# Swapping residues in a nanobody against a Pseudomonas DUF1652 protein

The target is a DUF1652 domain-containing protein from Pseudomonas: MFLSALELRNIIESSFLPRRCQCTLSPDMSMTVKVYADGETDQLDLVKTGIDAHQLNGCREINELIAVLRTDLQKHYTEPGHNQGLRKAF

The starting nanobody, numbered sequentially along its chain, is: QVQLQESGGGLVQAGGSLRLSCAASGTTSNINMMGWYRQAPGKERELVASIYKSDFINYADSVKGRFTISRDNAKNTVYLQMNSLKPEDTAVYYCAVVLSRGSDSERPKAYWGQGTQVTVSS

Backbone model:
Amino acid sequence: MFLSALELRNIIESSFLPRRCQCTLSPDMSMTVKVYADGETDQLDLVKTGIDAHQLNGCREINELIAVLRTDLQKHYTEPGHNQGLRKAF
Amino acid sequence: QVQLQESGGGLVQAGGSLRLSCAASGTTSNINMMGWYRQAPGKERELVASIYKSDFINYADSVKGRFTISRDNAKNTVYLQMNSLKPEDTAVYYCAVVLSRGSDSERPKAYWGQGTQVTVSS
């Protein structure tokens, strides 16, 4: 069914626990998701901007977004120059 | 304040099944989400399945079709039915409860269980 903007943001942010995640939604329905590094830090491991929230009106769409964000987060850890010596390749 | 009591972990052969339970007590009227996370040795804790007050349900891709989350609202209890278990499902499984936040600037407030070991032998 329909979710409020606050409910949508809660779902996305809770999907990345225990990492801190901040989901913001602008008046034009453009969504930004920030996923921070582990620990007490302001270092960002993922920033995804320009998400069109008009399309996020059902379980499938929201779950697909979450899956894309998780994949993008994993790519961040496997990119050259970012902690690759501390992360196992699979 | 929310207190979580987990049960149902153990050792099982690949292809087998387990059912996890987690009962929440304390200040339960503002629970927004109940869910299960897992942590394998050397890995980060990750979401397995969650169920929200709105009935929204999310599963990790790796468990979709094999695991089912459900809840009993009268008992404030969440369940995870785990079928077709694989060795890669081996982890400590944590129950989590997330409360409704009071403002846009607050992050979700989470309470965690102590964890229960699930071991799937090949």

All structures and binding effects described here are computed predictions, not measurements.

1. Should we expect Phe56Tyr/Ile57Arg to leave binding intact, or change it? Change it, much for the worse: predicted binding falls far below that of the template, our best design so far and for now the starting nanobody. In CDR2, Phe56 rests against target Ile11, Cys59, Ile62 and Asn63. Tyrosine trades Asn63 for Met1, while binder residues 57 and 58 lose their hydrogen bonds to the target. Either swap could be responsible.

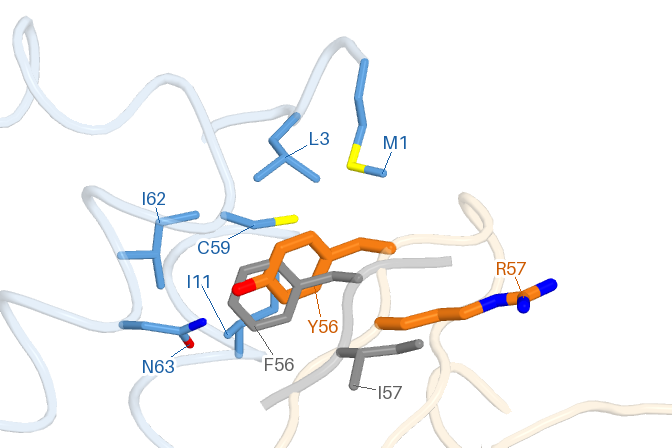
Phe56Tyr/Ile57Arg, with old side chains gray, new ones orange and target residues blue, including Ile11, Cys59, Ile62 and Asn63. Only one of the repeated predictions is pictured each time, with dashes for its possible hydrogen bonds; the text counts only contacts that most of the models share.

2. Does Phe56Val undermine what the template already does well? Yes, predicted binding weakens. Valine touches target Met1, Leu3 and Ile11 but leaves the helix bearing Cys59, Ile62 and Asn63, and binder Asn58 exchanges its hydrogen bonds to target Asn63 and Arg70 for one to Ser15. Valine is probably too small to span this patch.

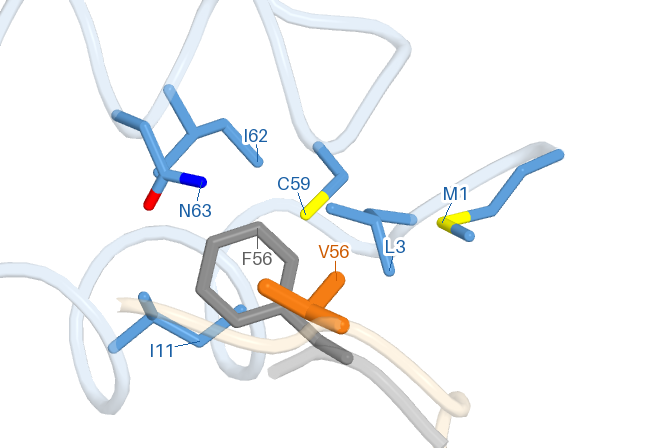
Phe56Val beside target Met1, Leu3, Ile11, Cys59, Ile62 and Asn63.

3. If we introduce Tyr52Asn/Glu106Gln, should the binder improve? No, expect a decline. Tyr52 lies against target Ile11 and hydrogen-bonds to its backbone, whereas asparagine only grazes Glu7 and Ile11. Binder Glu106 has little contact to lose, so the missing ring is the likelier cause, though this candidate cannot separate the two.

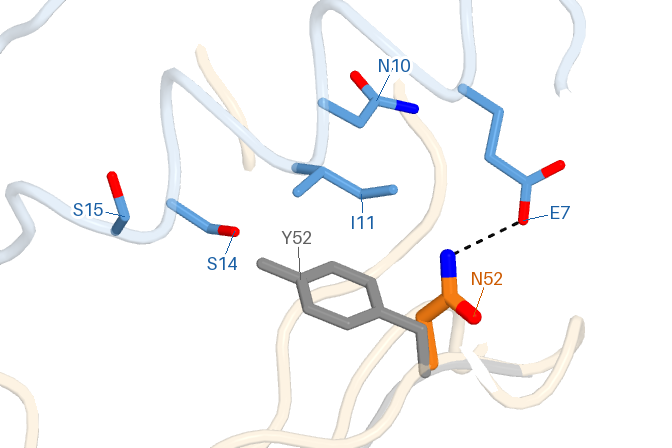
Tyr52Asn beside target Glu7, Asn10, Ile11 and Ser14.

4. Should we expect Ser100Lys to leave binding intact, or change it? Leave it intact, the prediction says. Neither serine nor lysine makes lasting contact with the target from this CDR3 position, which may be why the added length and charge matter little. The template keeps serine.

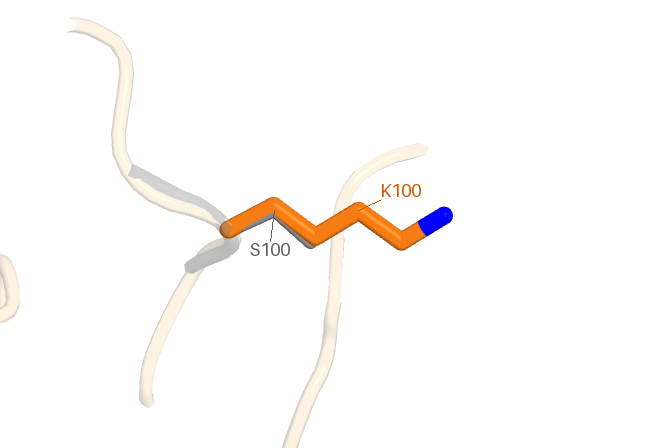
Ser100Lys, with no target residue near enough to show.

5. Does Ser54Leu undermine the template? Yes, predicted binding drops sharply. Ser54 in CDR2 only brushes target Leu3, yet with leucine there, the nanobody cannot be placed reliably on the target. A bulky hydrophobic side chain may disturb the loop, but there are no dependable contacts to confirm this.

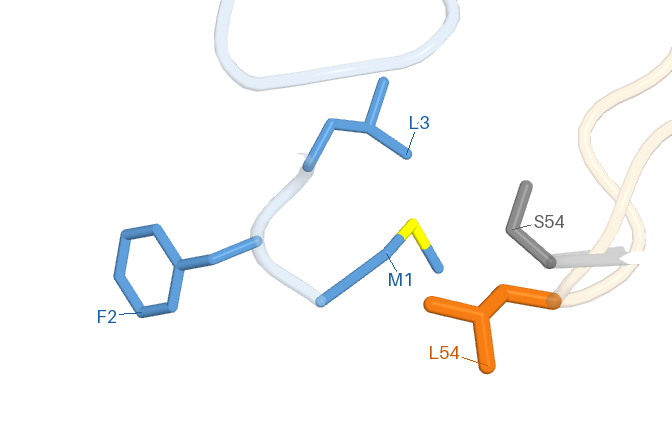
Ser54Leu near target Met1, Phe2 and Leu3.

6. If we introduce Arg101Pro, should the binder improve? Yes, improvement is expected, and this candidate becomes the template. Arg101 in CDR3 forms a salt bridge with target Glu13 and a hydrogen bond with Asn10, but also sits near the target's positive Arg9. Proline gives up both bonds while still nestling against Leu6 and Asn10. Less repulsion, perhaps with a stiffer loop, seems to outweigh the loss.

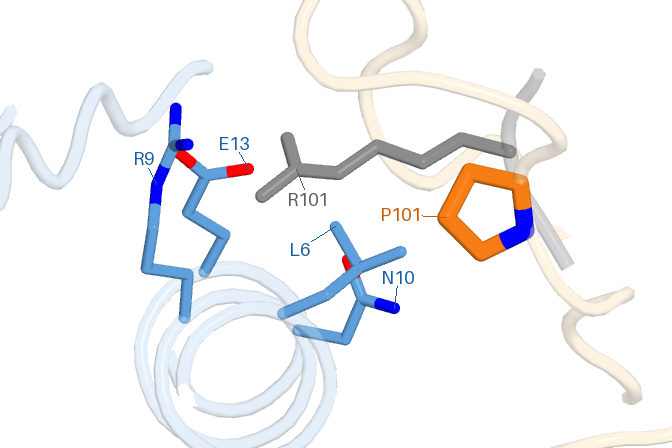
Arg101Pro beside target Leu6, Arg9, Asn10 and Glu13.

7. Should we expect Met33Leu/Ile57His to preserve binding, or change it? Change it, with a large predicted loss. Leu33 in CDR1 sits more snugly than methionine, meeting target Ile11 and Ser14, but His57 lacks the backbone hydrogen bond to target Asn63. Binder Tyr52 shifts its hydrogen bond from target Ile11 to Glu7, and binder Phe56 loses some packing. Together the swaps appear to unseat CDR2.

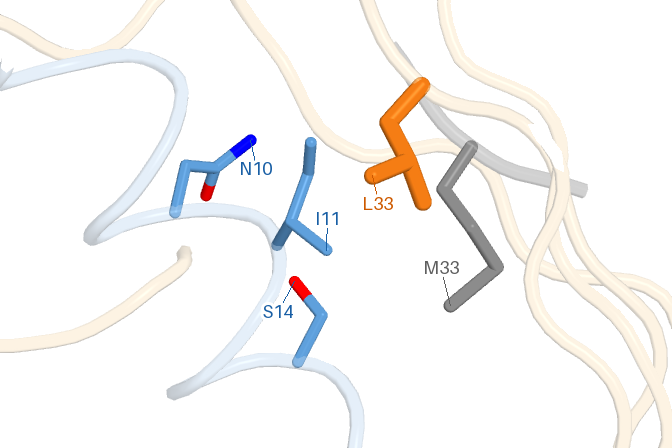
Met33Leu beside target Asn10, Ile11 and Ser14.

8. Does Asp55Tyr/Ser103Arg undermine the template's strengths? Yes, severely, according to the prediction. Asp55 hardly reaches the target, while tyrosine meets its Met1 and Leu3 and hydrogen-bonds to Glu7. Arg103 merely skims target Leu6. Meanwhile, binder Tyr52 and Asn58 lose their hydrogen bonds to target Ile11 and Asn63, suggesting that the new contacts displace more useful ones.

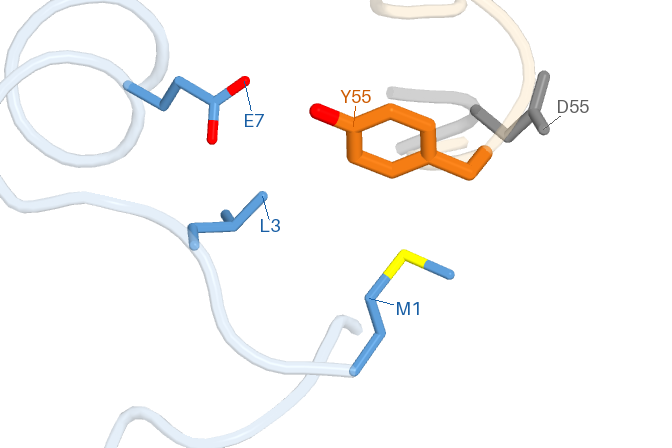
Asp55Tyr beside target Met1, Leu3 and Glu7.

9. If we introduce Asn58Val, should the binder improve? Yes, predicted binding strengthens, and valine joins Pro101 in the template. Asn58 hydrogen-bonds to target Asn63 and Arg70. Valine instead leans on Ile66, and the backbone of binder Tyr59 picks up a bond to Asn63. A compact nonpolar side chain plausibly suits Ile66 and costs less to remove from water.

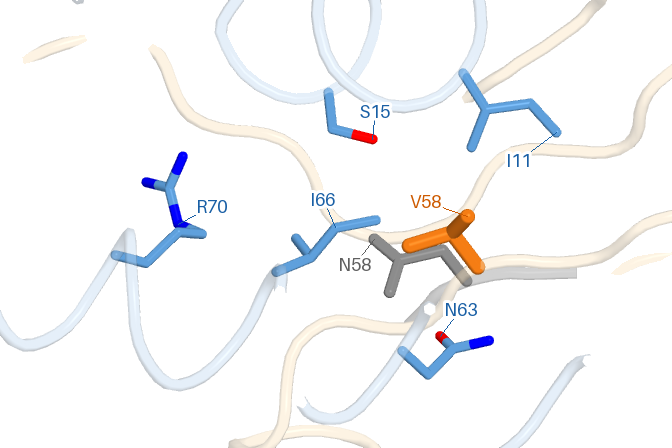
Asn58Val beside target Asn63, Ile66 and Arg70.

10. Should we expect Val58Tyr to leave binding intact, or change it? The predicted change is for the worse. Tyrosine keeps the contact with target Ile66 and adds Asn63, but binder Phe56 parts from target Leu3. The larger ring may nudge the loop out of position, and valine stays.

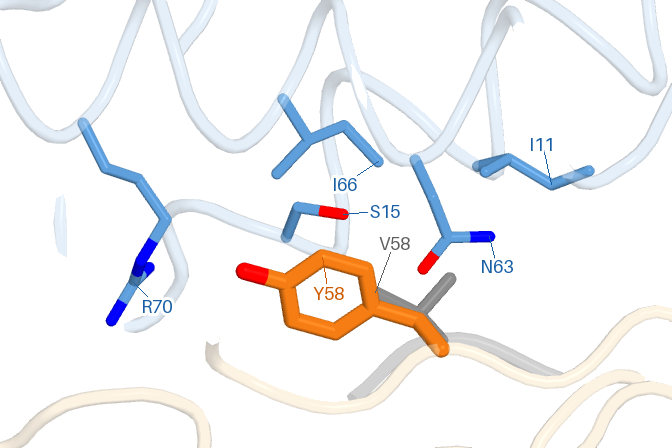
Val58Tyr beside target Asn63, Ile66 and Arg70.

11. Does Tyr52Trp/Asp104Phe undermine what the template does well? Yes, modelled binding declines. Tryptophan spreads over target Asn10, Ile11 and Ser14 but loses tyrosine's hydrogen bond to the Ile11 backbone. Phe104 retains the backbone bond to target Arg9 and adds contact with Leu6. The extra packing may not repay the lost bond, although neither swap is tested alone.

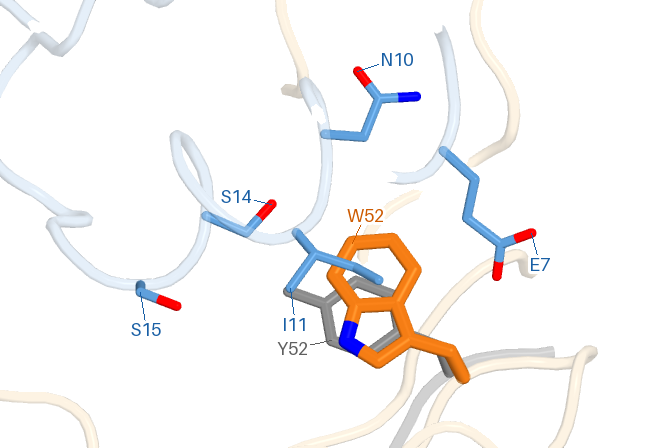
Tyr52Trp beside target Asn10, Ile11 and Ser14.

12. If we introduce Tyr52Thr, should the binder improve? No, expect a steep decline. Threonine still touches target Ile11 but makes no bond to its backbone, and binder Arg107 loses a salt bridge with target Glu13. Asparagine, tryptophan and threonine all forfeit the Ile11 bond, suggesting that this site favors a hydroxyl held at tyrosine's reach.

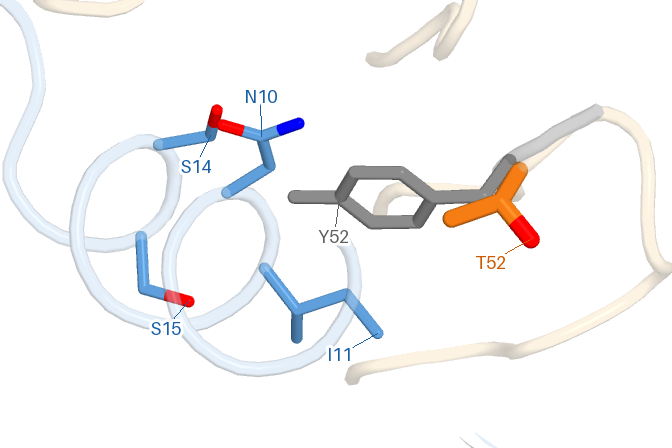
Tyr52Thr beside target Asn10, Ile11, Ser14 and Ser15.

13. Should we expect Ser54Asn/Leu99Tyr to preserve binding, or change it? The predicted change is for the better, and both swaps enter the template. Asn54, like serine, only brushes target Leu3 and Glu7, and neither residue at binder position 99 holds a contact. Binder Pro101 regains its packing against target Leu6 and Asn10, hinting at an indirect effect, but the swapped residues' own contacts do not explain the gain.

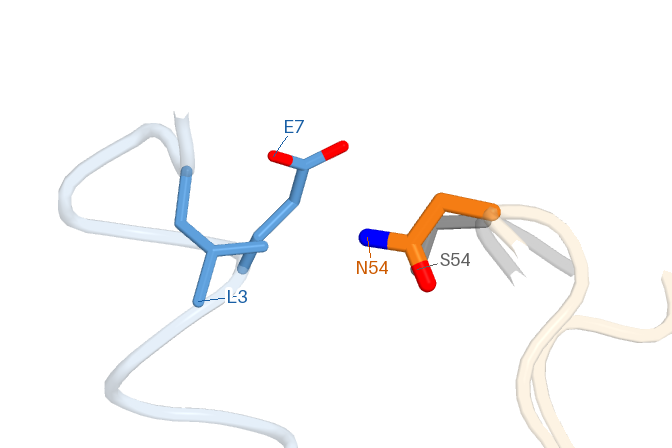
Ser54Asn near target Leu3 and Glu7.

14. Does Met33Glu undermine the template? Yes, predicted binding is far weaker. Glutamate turns methionine's glancing contact with target Ser14 into a hydrogen bond, but binder Pro101 and Arg107 lose their packing against target Leu6 and Arg9, respectively. Introducing a charge here may unsettle CDR3.

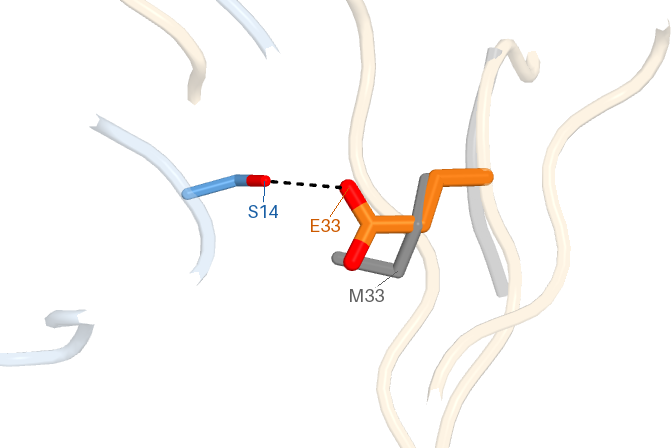
Met33Glu beside target Ser14.

15. If we introduce Asp104Glu, should the binder improve? No, expect no meaningful change. Both residues hydrogen-bond to target Arg9 through their own backbone, so a longer side chain presumably adds little. The template keeps aspartate.

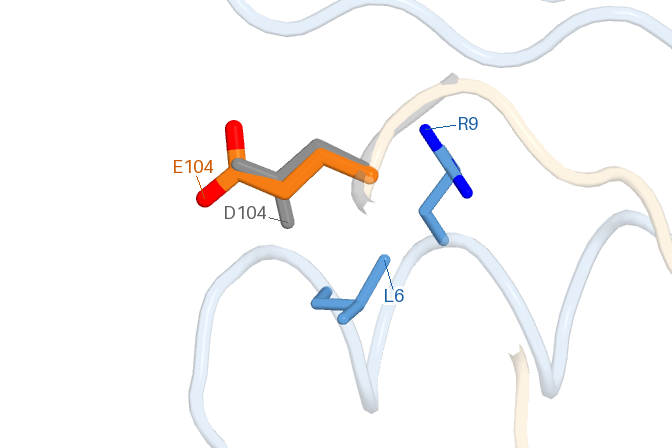
Asp104Glu beside target Leu6 and Arg9.

16. Should we expect Tyr59Asp/Arg107His to leave binding intact, or change it? Predicted binding stays intact, and neither swap is kept. Asp59 preserves the backbone bond to target Asn63. His107 still lies against target Arg9 and Glu13, with a hydrogen bond to Glu13 in place of arginine's salt bridge. Reduced repulsion from Arg9 may offset that weaker attraction.

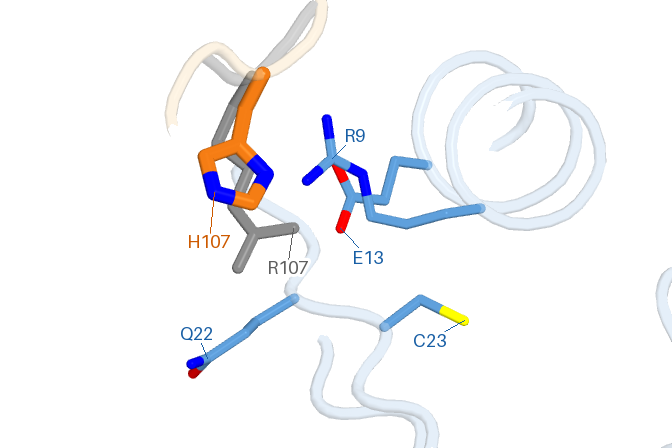
Arg107His beside target Arg9, Glu13, Gln22 and Cys23.

17. Does Phe56Asp undermine the template's strengths? Yes, the predicted loss is large, and no trustworthy bound arrangement emerges. Phenylalanine covers target Leu3, Ile11, Cys59 and Ile62. A short, charged side chain is probably a poor partner for that hydrophobic patch, where even valine falls short.

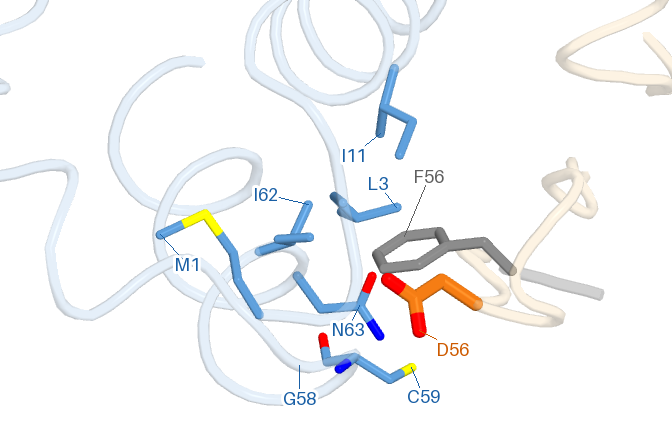
Phe56Asp near target Leu3, Ile11, Cys59 and Ile62.

18. If we introduce Asp104Ser, should the binder improve? No, expect much the same binding, so the template stands. Serine removes the negative charge yet keeps the backbone hydrogen bond to target Arg9, supporting the idea that this position works mainly through its main chain.

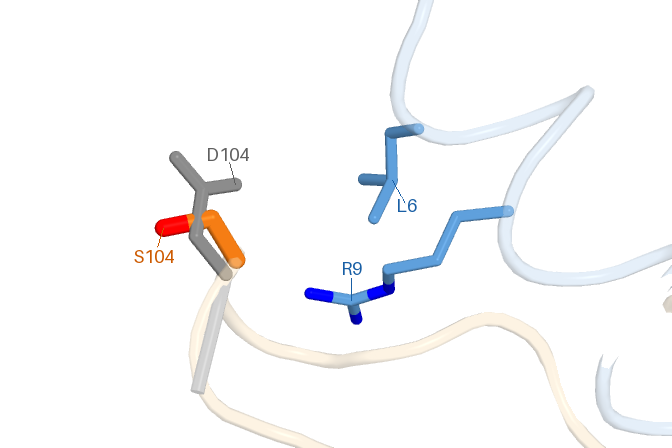
Asp104Ser beside target Leu6 and Arg9.

19. Should we expect Ala110Thr to leave binding intact, or change it? Change it, with a large predicted loss. Both residues only graze target Leu17, but binder Glu106 loses its backbone bond to target Arg9, and binder Arg107 stops packing there. Branched threonine may reshape CDR3, though binder Asp104 gains a salt bridge with Arg9, so the contacts do not fully explain the drop.

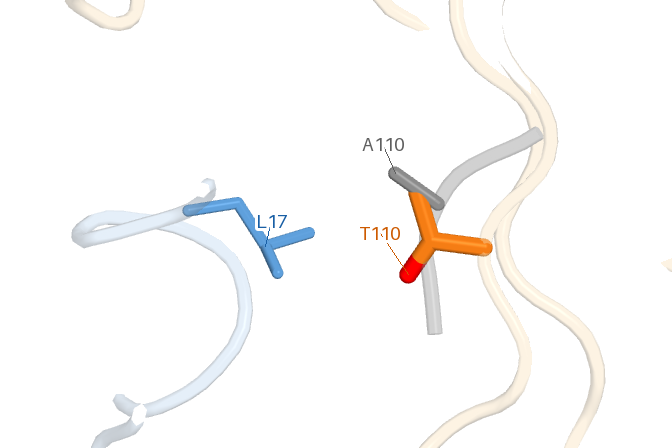
Ala110Thr beside target Leu17.

The best design overall is candidate 13, which carries Ser54Asn/Asn58Val/Leu99Tyr/Arg101Pro and is predicted to bind far better than the start, with a confidently modelled interface: QVQLQESGGGLVQAGGSLRLSCAASGTTSNINMMGWYRQAPGKERELVASIYKNDFIVYADSVKGRFTISRDNAKNTVYLQMNSLKPEDTAVYYCAVVYSPGSDSERPKAYWGQGTQVTVSS

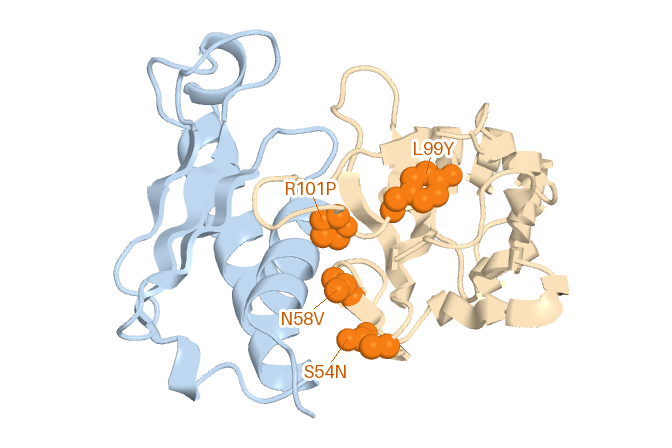
The final complex, with the target pale blue, the binder pale orange and side chains that differ from the start as orange spheres.

Against this target, the predictions favor a CDR2 with phenylalanine at 56 to cover the hydrophobic patch, tyrosine at 52 to reach the target's Ile11 backbone, and compact, nonpolar valine at 58 against target Ile66. The backbones of binder residues 57 and 59 hold target Asn63. In CDR3, proline is favored over arginine at 101, near target Arg9, while 104 accepts aspartate, glutamate or serine. Binder Asn54 and Tyr99 are supported only as a pair.

The modelled interface also draws on framework residues that no candidate tests, including Tyr37 against target Ser14 and Leu17, and Glu44 and Glu46 in salt bridges with target Arg19 and Arg70. The predictions argue against shrinking binder residue 52 or 56, and against leucine at 54, tyrosine at 58, glutamate at 33 or threonine at 110. They also counsel caution with residues that scarcely meet the target, since a swap there can cost contacts elsewhere.